# Nanobody mutations against a Lactobacillus DUF1797 protein

The target was a DUF1797 domain-containing protein from an unclassified Lactobacillus.

Target sequence: MKSELEGIIKRLIAMQDGSGDIKSRHFEKDGKDLAKVTYDEDNKIFQVDEIVSGESYKFDNIDLVAIEIYDILGA

Starting nanobody, numbered sequentially rather than by an antibody scheme: EVQLVESGGGLVQAGGSLRLSCVASGITISDHLLAWYRQPPGNERDWVATIRYSLTSYADSVKGRFTVSRDNAKNTLYLQMNSLEPEDTATYYCWDKQAGIWGQGTLVTVSS

Predicted starting complex, target first:
């Protein structure tokens, strides 16, 4: 049994542990780009850009980011 | 009709406290991502705080001073604002991501 949420969380943790520069990652489903996540290491803030809606959200809580990505991918 | 209605804004002295409410009608918000934004006079709308389930997130400028919460039985989102500063003066809006709607806003003025 695979956990999509586990996969999302692992990718977000990897962004926190990266180079120290702002890093972005895209989350896709069925070949469609649905979300772009950027991590600001200096401020410890994730930003989620929802591609279809054009809306952007900021979080200092990785669990909120993961839940929102999961919802975006399942929509 | 689906709507969000903010209340609790007003004039308060610097260092004071204020609690904003956002009552939802026509939808149930219990599993929704809810947020507070604010628009200072002559400026753009800025993110303040977000809540979903028991998880919260805050802008740096309000951390330790503001607390977002909700009461699912009352279908209401709250923002407790403590240690208010003149820079917190703004119109405060609530937002429901899943419903895609904003409230009308409630004005908070913090005097020195």
């Amino acid at each position: 049994m695979k956990s999509e949420l586990e996969g999302i969380i692992k990718r977000l943790i990897a962004m926190q542990d990266g180079s120290g520069d702002i890093k972005s990652r895209h989350f896709e489903k069925d070949g469609k780009d649905l979300a772009k996540v950027t991590y600001d290491e200096d401020n410890k803030i994730f930003q989620v850009d929802e591609i279809v809606s054009g809306e952007s959200y900021k979080f200092d809580n990785i669990d909120l980011v993961a839940i929102e990505i999961y919802d975006i991918l399942g929509a | 009709e689906v709507q969000l209605v903010e209340s609790g804004g007003g004039l308060v002295q610097a260092g004071g406290s204020l609690r904003l409410s956002c009552v939802a009608s026509g939808i149930t918000i219990s599993d929704h991502l809810l947020a507070w934004y604010r628009q200072p006079p002559g400026n753009e709308r800025d993110w303040v705080a977000t809540i979903r389930y028991s998880l919260t997130s805050y802008a740096d400028s309000v951390k330790g001073r503001f607390t977002v919460s909700r009461d699912n039985a009352k279908n209401t989102l709250y923002l407790q604002m403590n240690s208010l500063e003149p820079e917190d003066t703004a119109t405060y809006y609530c937002w429901d991501k899943q419903a895609g709607i904003w409230g009308q806003g409630t004005l908070v003025t913090v005097s020195s």

Nothing here was measured at the bench; every structure and outcome was a computed prediction.

## The CDR3 and CDR2 loops

The first candidate had lysine in place of Gln98, in the binder's CDR3. The starting design could not be placed reliably on the target, so the glutamine's contacts were unknown. Predicted binding was essentially unchanged, and the mutation was not kept. The added positive charge left the placement uncertain, with no contacts to interpret.

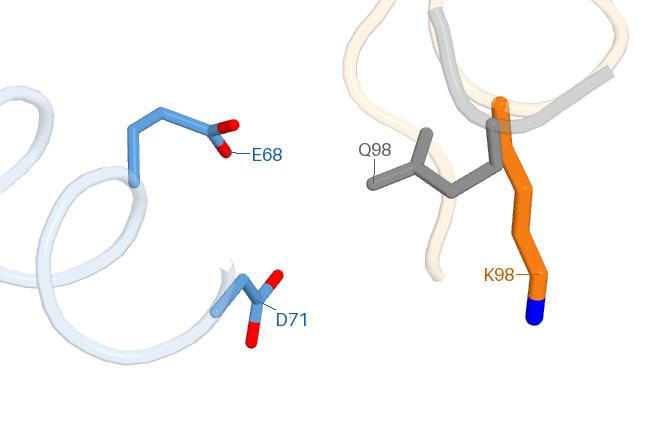
Lysine (orange) in place of binder Gln98 (gray), with target Glu68 and Asp71 (blue). Dashes in these pictures mark polar contacts in a single prediction; the text counts only contacts that most of the models share.

Next came proline in place of Tyr53, a CDR2 residue whose partners were likewise unknown. This candidate scored below the starting design. It also lacked a dependable placement, so contacts could not explain the drop, although proline both removes an aromatic ring and restricts the backbone.

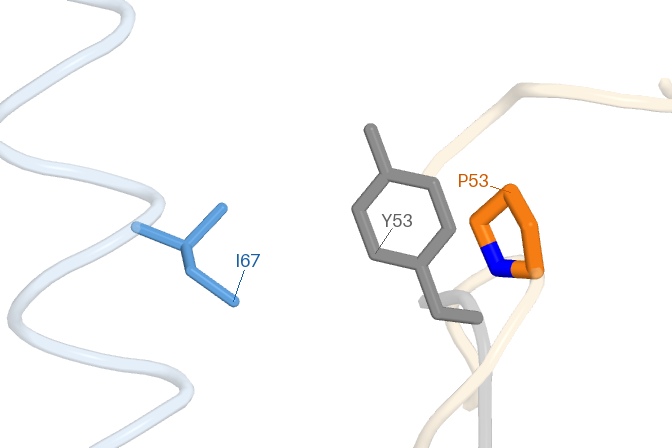
Proline in place of binder Tyr53, with target Ile67.

Two mutations were then made together: glycine in place of Ser57 in CDR2, and histidine in place of Gly100 in CDR3. Neither old residue had assignable contacts. Computed binding went up, and the double mutant became the working design.

The nanobody now took a defined position. Its His100 lay against target Glu55 and hydrogen-bonded to it, while Gly57 only grazed target Asp60 and Leu64. Histidine may have supplied an anchor, or glycine may have let CDR2 settle more easily, but neither mutation was tested alone.

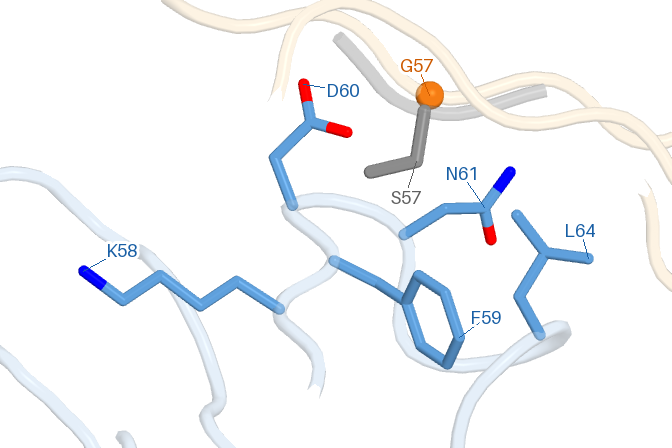
Glycine in place of binder Ser57, with target Phe59, Asp60, Asn61 and Leu64.

## Binder positions 52 and 33

Lysine was put in place of Arg52, a CDR2 residue that rested on Ile67 and Glu68 of the target's helix and formed salt bridges with Glu68 and Asp71. Predicted binding was reduced, so arginine stayed. Lys52 kept the salt bridges and the Ile67 contact but no longer packed against Glu68. Charge alone seemed insufficient here, perhaps because arginine's broad, flat guanidinium group covers the helix better than a small amine does.

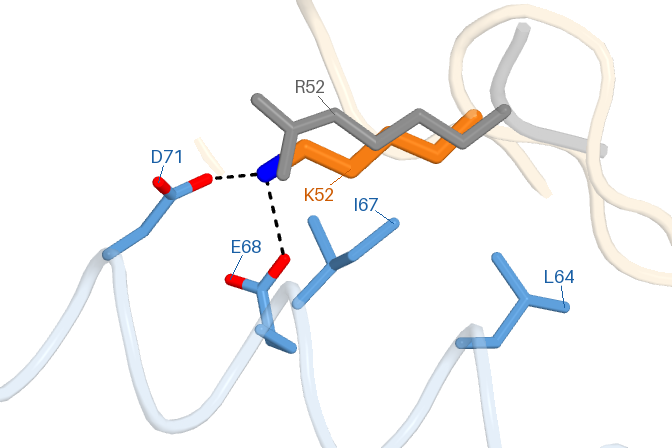
Lysine in place of binder Arg52, with target Ile67, Glu68 and Asp71.

In CDR1, a candidate carried arginine in place of Leu33, which had leaned on target Phe59 and Glu68. It scored far above the working design and replaced it.

Arg33 lay against target Tyr57 and Phe59 and formed a salt bridge with Glu68. Arginine probably suited this spot because it can both cover aromatic rings and pair with a carboxylate, whereas leucine offers the acid no partner. The gain came even though binder Trp47 lost its packing with target Phe59 and Asp60, and binder Thr50 drew away from Phe59.

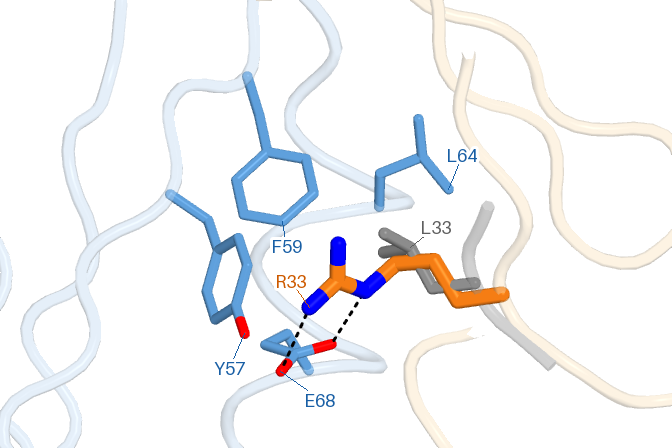
Arginine in place of binder Leu33, with target Tyr57, Phe59 and Glu68.

Histidine was then tried in place of Arg52, which in the new working design touched target Ile67 and paired with Asp71. Computed binding went down sharply. The complex was no longer predicted with confidence, plausibly because histidine is too short, and too seldom charged, to maintain the link to Asp71.

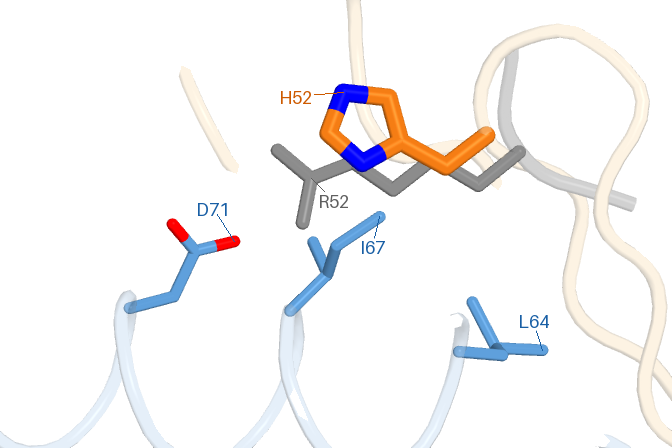
Histidine in place of binder Arg52, with target Leu64, Ile67 and Asp71.

The following candidate had serine in place of Arg33, the binder residue spanning target Tyr57, Phe59 and Glu68. Predicted binding was greatly reduced, and no reliable arrangement emerged. A small hydroxyl side chain presumably could neither cover the rings nor replace the salt bridge.

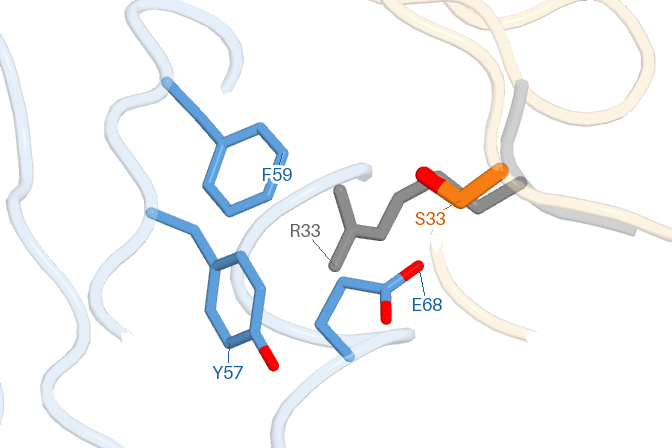
Serine in place of binder Arg33, with target Tyr57, Phe59 and Glu68.

Tyrosine in place of Arg52 again changed the binder's partner for target Ile67 and Asp71. The candidate scored far below the working design, and its position on the target was uncertain. Tyrosine is large but neutral, so the result suggested that bulk could not stand in for arginine's combination of reach, shape and charge.

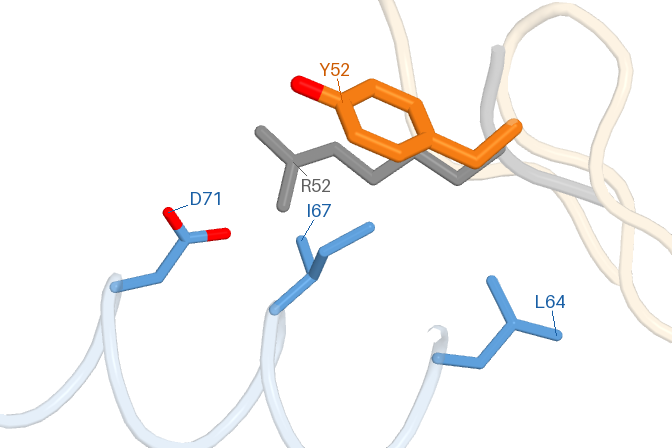
Tyrosine in place of binder Arg52, with target Leu64, Ile67 and Asp71.

## Loop contacts across the target's strands and helix

In CDR3, arginine went in place of Lys97, which formed a salt bridge with target Glu50 and lay against Tyr57. Predicted binding held about level, and lysine was retained. Arg97 preserved those contacts and added a salt bridge to target Glu68 and a hydrogen bond to Tyr57, while binder Trp47 regained target Phe59. The extra contacts brought no clear benefit, perhaps because lysine already supplied the useful charge.

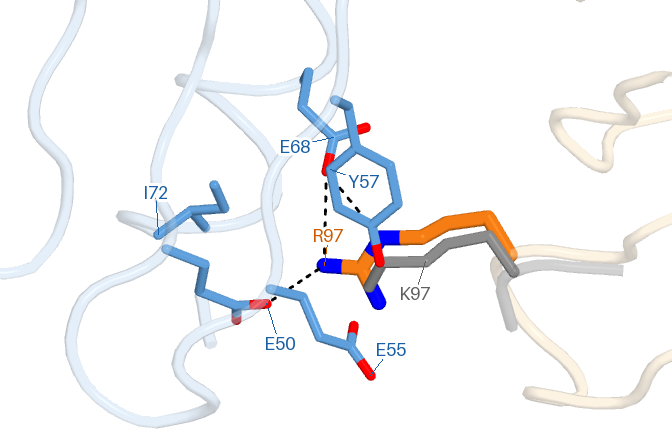
Arginine in place of binder Lys97, with target Glu50, Tyr57 and Glu68.

Asparagine was placed in CDR1 in place of Arg33, which covered target Tyr57 and Phe59 and paired with Glu68. Computed binding went down by a wide margin.

Asn33 touched Glu68 and hydrogen-bonded to it, but the salt bridge and the aromatic packing were gone. Binder Trp47 and Thr50 returned to target Phe59, and binder Arg52 recovered its bridge to Glu68. These gains apparently could not make up for losing a long, charged side chain at position 33.

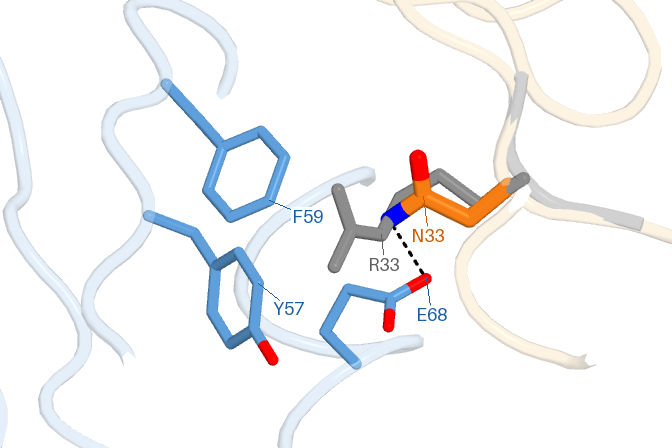
Asparagine in place of binder Arg33, with target Tyr57, Phe59 and Glu68.

Another candidate carried phenylalanine in place of Leu55, a CDR2 residue resting on target Asp63 and Leu64. It scored about level with the working design and was not carried forward. Phe55 held the same contacts and also reached target Ile67, so this part of the helix seemed to accept a larger hydrophobic group without rewarding it.

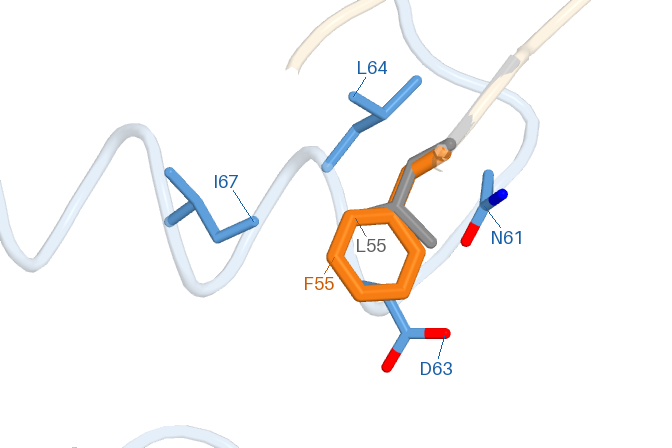
Phenylalanine in place of binder Leu55, with target Asp63, Leu64 and Ile67.

One residue along, glutamine was put in place of Thr56, which had a backbone hydrogen bond with target Asn61. Computed binding hardly moved, and threonine stayed. Gln56 made the same bond, as might be expected of an interaction that depends little on the side chain.

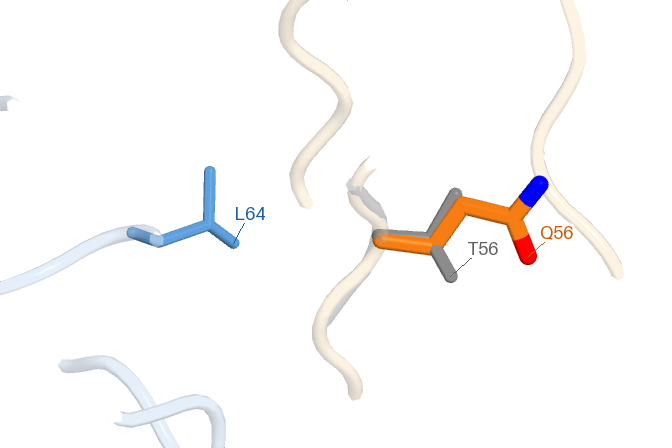
Glutamine in place of binder Thr56, with target Leu64.

Arginine in place of His100 altered the CDR3 residue that hydrogen-bonded to target Glu55. Predicted binding was about the same, so the working design kept histidine. Arg100 formed salt bridges with target Glu50 and Glu55; elsewhere, binder Lys97 paired with target Glu68 and binder Trp47 met target Phe59. These additions did not explain the flat result, though exposed salt bridges often do little more than repay the cost of shedding water.

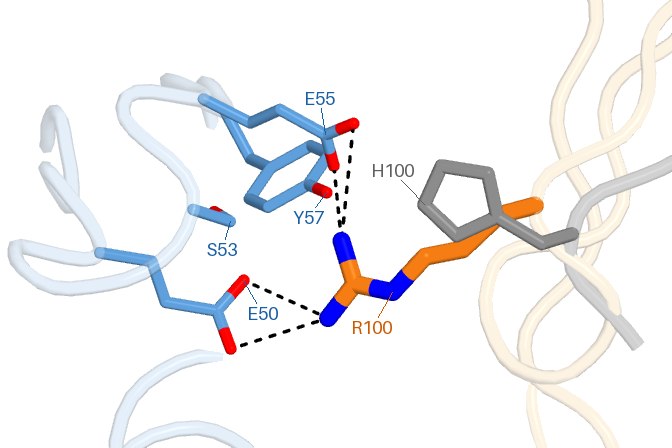
Arginine in place of binder His100, with target Glu50, Glu55 and Tyr57.

## Around target Phe59 and Leu64

Isoleucine was tried in place of Thr50, a CDR2 residue in only glancing contact with target Phe59 and Leu64. The candidate scored far below the working design. Its complex was too uncertain to show why. A hydrophobic side chain would seem to match these neighbours, but the larger branched group may have fitted the space poorly.

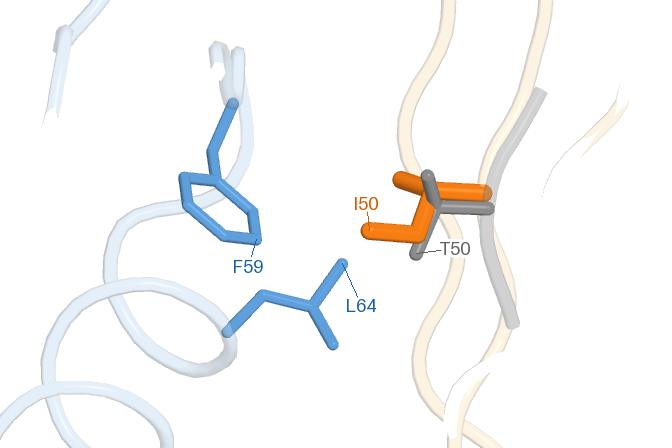
Isoleucine in place of binder Thr50, with target Phe59 and Leu64.

The next candidate combined threonine in place of Leu55 with tyrosine in place of Thr56. The binder's leucine had sat against target Asp63 and Leu64, and its threonine had made the backbone hydrogen bond with Asn61. Predicted binding was strongly reduced.

All those contacts persisted, and binder Thr50 even gained packing against target Phe59, so the contacts did not account for the loss. A smaller, more polar residue at 55 may have covered the helix less well, but its effect could not be separated from that of Tyr56.

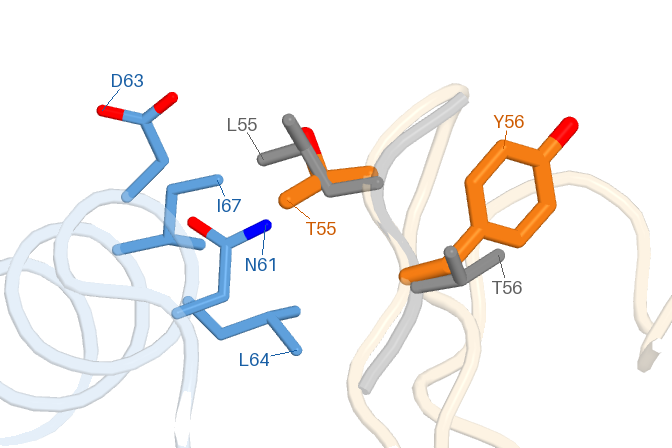
Threonine and tyrosine in place of binder Leu55 and Thr56, with target Asn61, Asp63 and Leu64.

Proline then went in place of Thr50, which in the working design still only brushed target Phe59 and Leu64. Predicted binding was improved, and this candidate became the working design.

Pro50 packed against both residues, and binder Trp47 regained its contact with Phe59. The compact, nonpolar ring probably fitted this hydrophobic patch and may also have steadied the backbone. Given the isoleucine result, shape seemed to matter more than hydrophobicity alone.

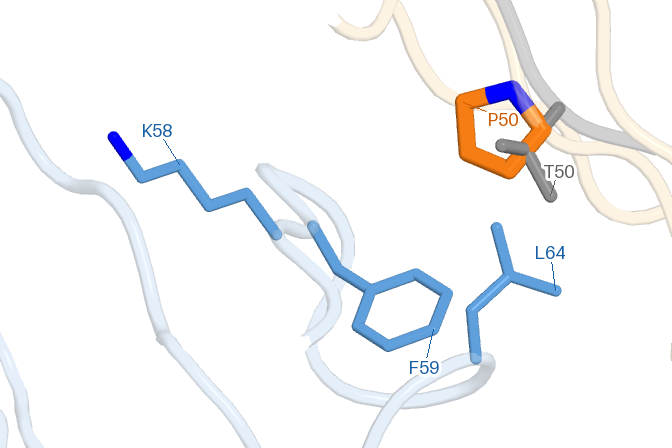
Proline in place of binder Thr50, with target Lys58, Phe59 and Leu64.

With Pro50 present, asparagine was again put in place of Arg33, whose target partners remained Tyr57, Phe59 and Glu68. Computed binding went down steeply, and this time the nanobody had no trustworthy placement. The new packing at position 50 apparently could not substitute for the arginine's contacts.

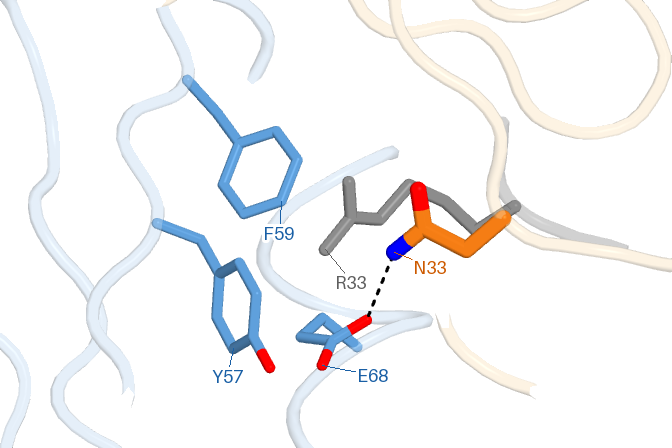
Asparagine in place of binder Arg33, with target Tyr57, Phe59 and Glu68.

Leucine in place of Arg33 was paired with tyrosine in place of Arg52. Binder Arg33 had engaged target Tyr57, Phe59 and Glu68, and Arg52 had engaged Ile67 and Asp71. This candidate scored far below the working design and yielded no dependable complex. Removing these positive charges from beside the acidic helix was a likely cause, although each mutation's share was unknown.

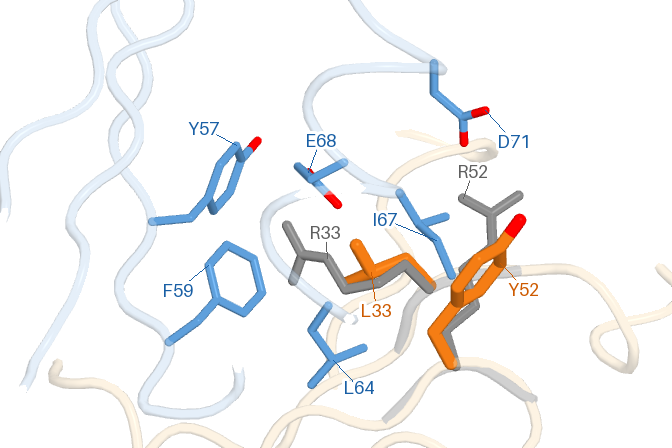
Leucine and tyrosine in place of binder Arg33 and Arg52, laid onto the earlier design's pose, with target Tyr57, Phe59, Ile67, Glu68 and Asp71.

Valine in place of Ile51 shortened a CDR2 residue that had only marginal contact with target Leu64. Predicted binding was greatly reduced, and the binder's placement became uncertain. So slight a contact did not explain the loss. The isoleucine may instead have supported the loop from within, positioning its neighbours Pro50 and Arg52.

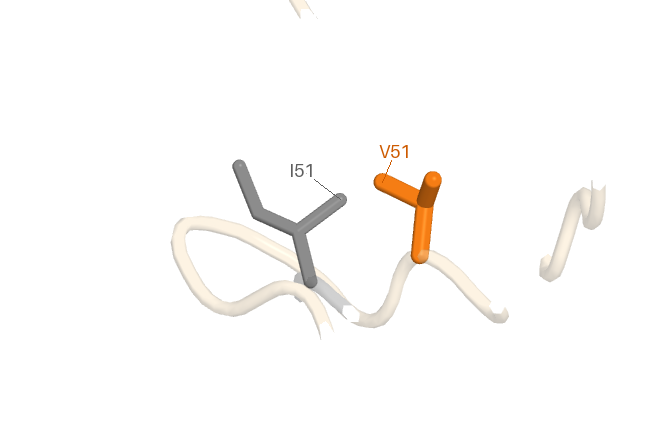
Valine in place of binder Ile51.

## The interface as a whole

The best design carried arginine in place of Leu33, proline in place of Thr50, glycine in place of Ser57 and histidine in place of Gly100. It scored far above the starting nanobody, and its interface was predicted with confidence.

Final sequence: EVQLVESGGGLVQAGGSLRLSCVASGITISDHRLAWYRQPPGNERDWVAPIRYSLTGYADSVKGRFTVSRDNAKNTLYLQMNSLEPEDTATYYCWDKQAHIWGQGTLVTVSS

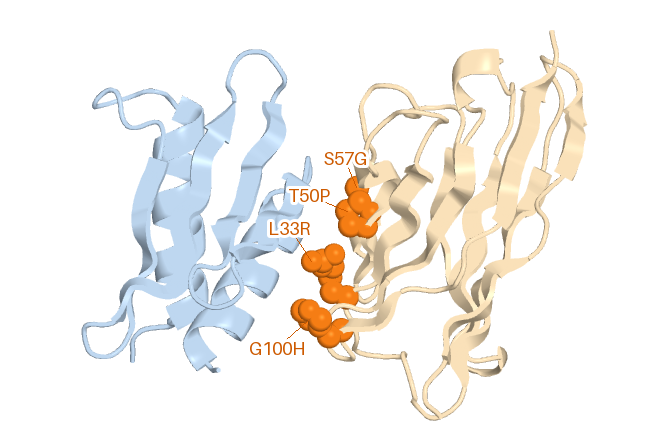
The whole final complex, with the target pale blue, the binder pale orange and the side chains that differ from the start as orange spheres.

The predictions favored a binder that met the target's acidic residues with long, positive side chains while covering the nonpolar surface beside them. Arginines at binder positions 33 and 52 were central: Arg33 joined target Tyr57 and Phe59 to Glu68, and Arg52 lay over Ile67 and paired with Asp71. Every candidate that replaced either had lower computed binding, even with lysine at 52.

Against target Phe59 and Leu64, the predictions preferred compact proline at binder position 50, with isoleucine retained at 51. Position 55 accepted either leucine or phenylalanine. In the final model, the binder's framework Trp47 also lay against target Ile45, Lys58, Phe59 and Asp60, its Lys63 paired with Asp60, and its Tyr53 touched Ile67. Binder Thr56 and Tyr58 made backbone hydrogen bonds with target Asn61 and Asp60, respectively. Trp47, Tyr58 and Lys63 were never mutated, so their importance was untested.

In CDR3, lysine or arginine at 97 served about equally opposite target Glu50, as did histidine or arginine at 100 opposite Glu55. The predicted gain that came with His100 could not be separated from Gly57.

The predictions argued against shortening or neutralizing either central arginine, and against isoleucine at 50, valine at 51, the Thr55 and Tyr56 pair and, in the starting design, proline at 53. Additional contacts did not by themselves raise computed binding; the fit and charge of a few side chains appeared to matter more.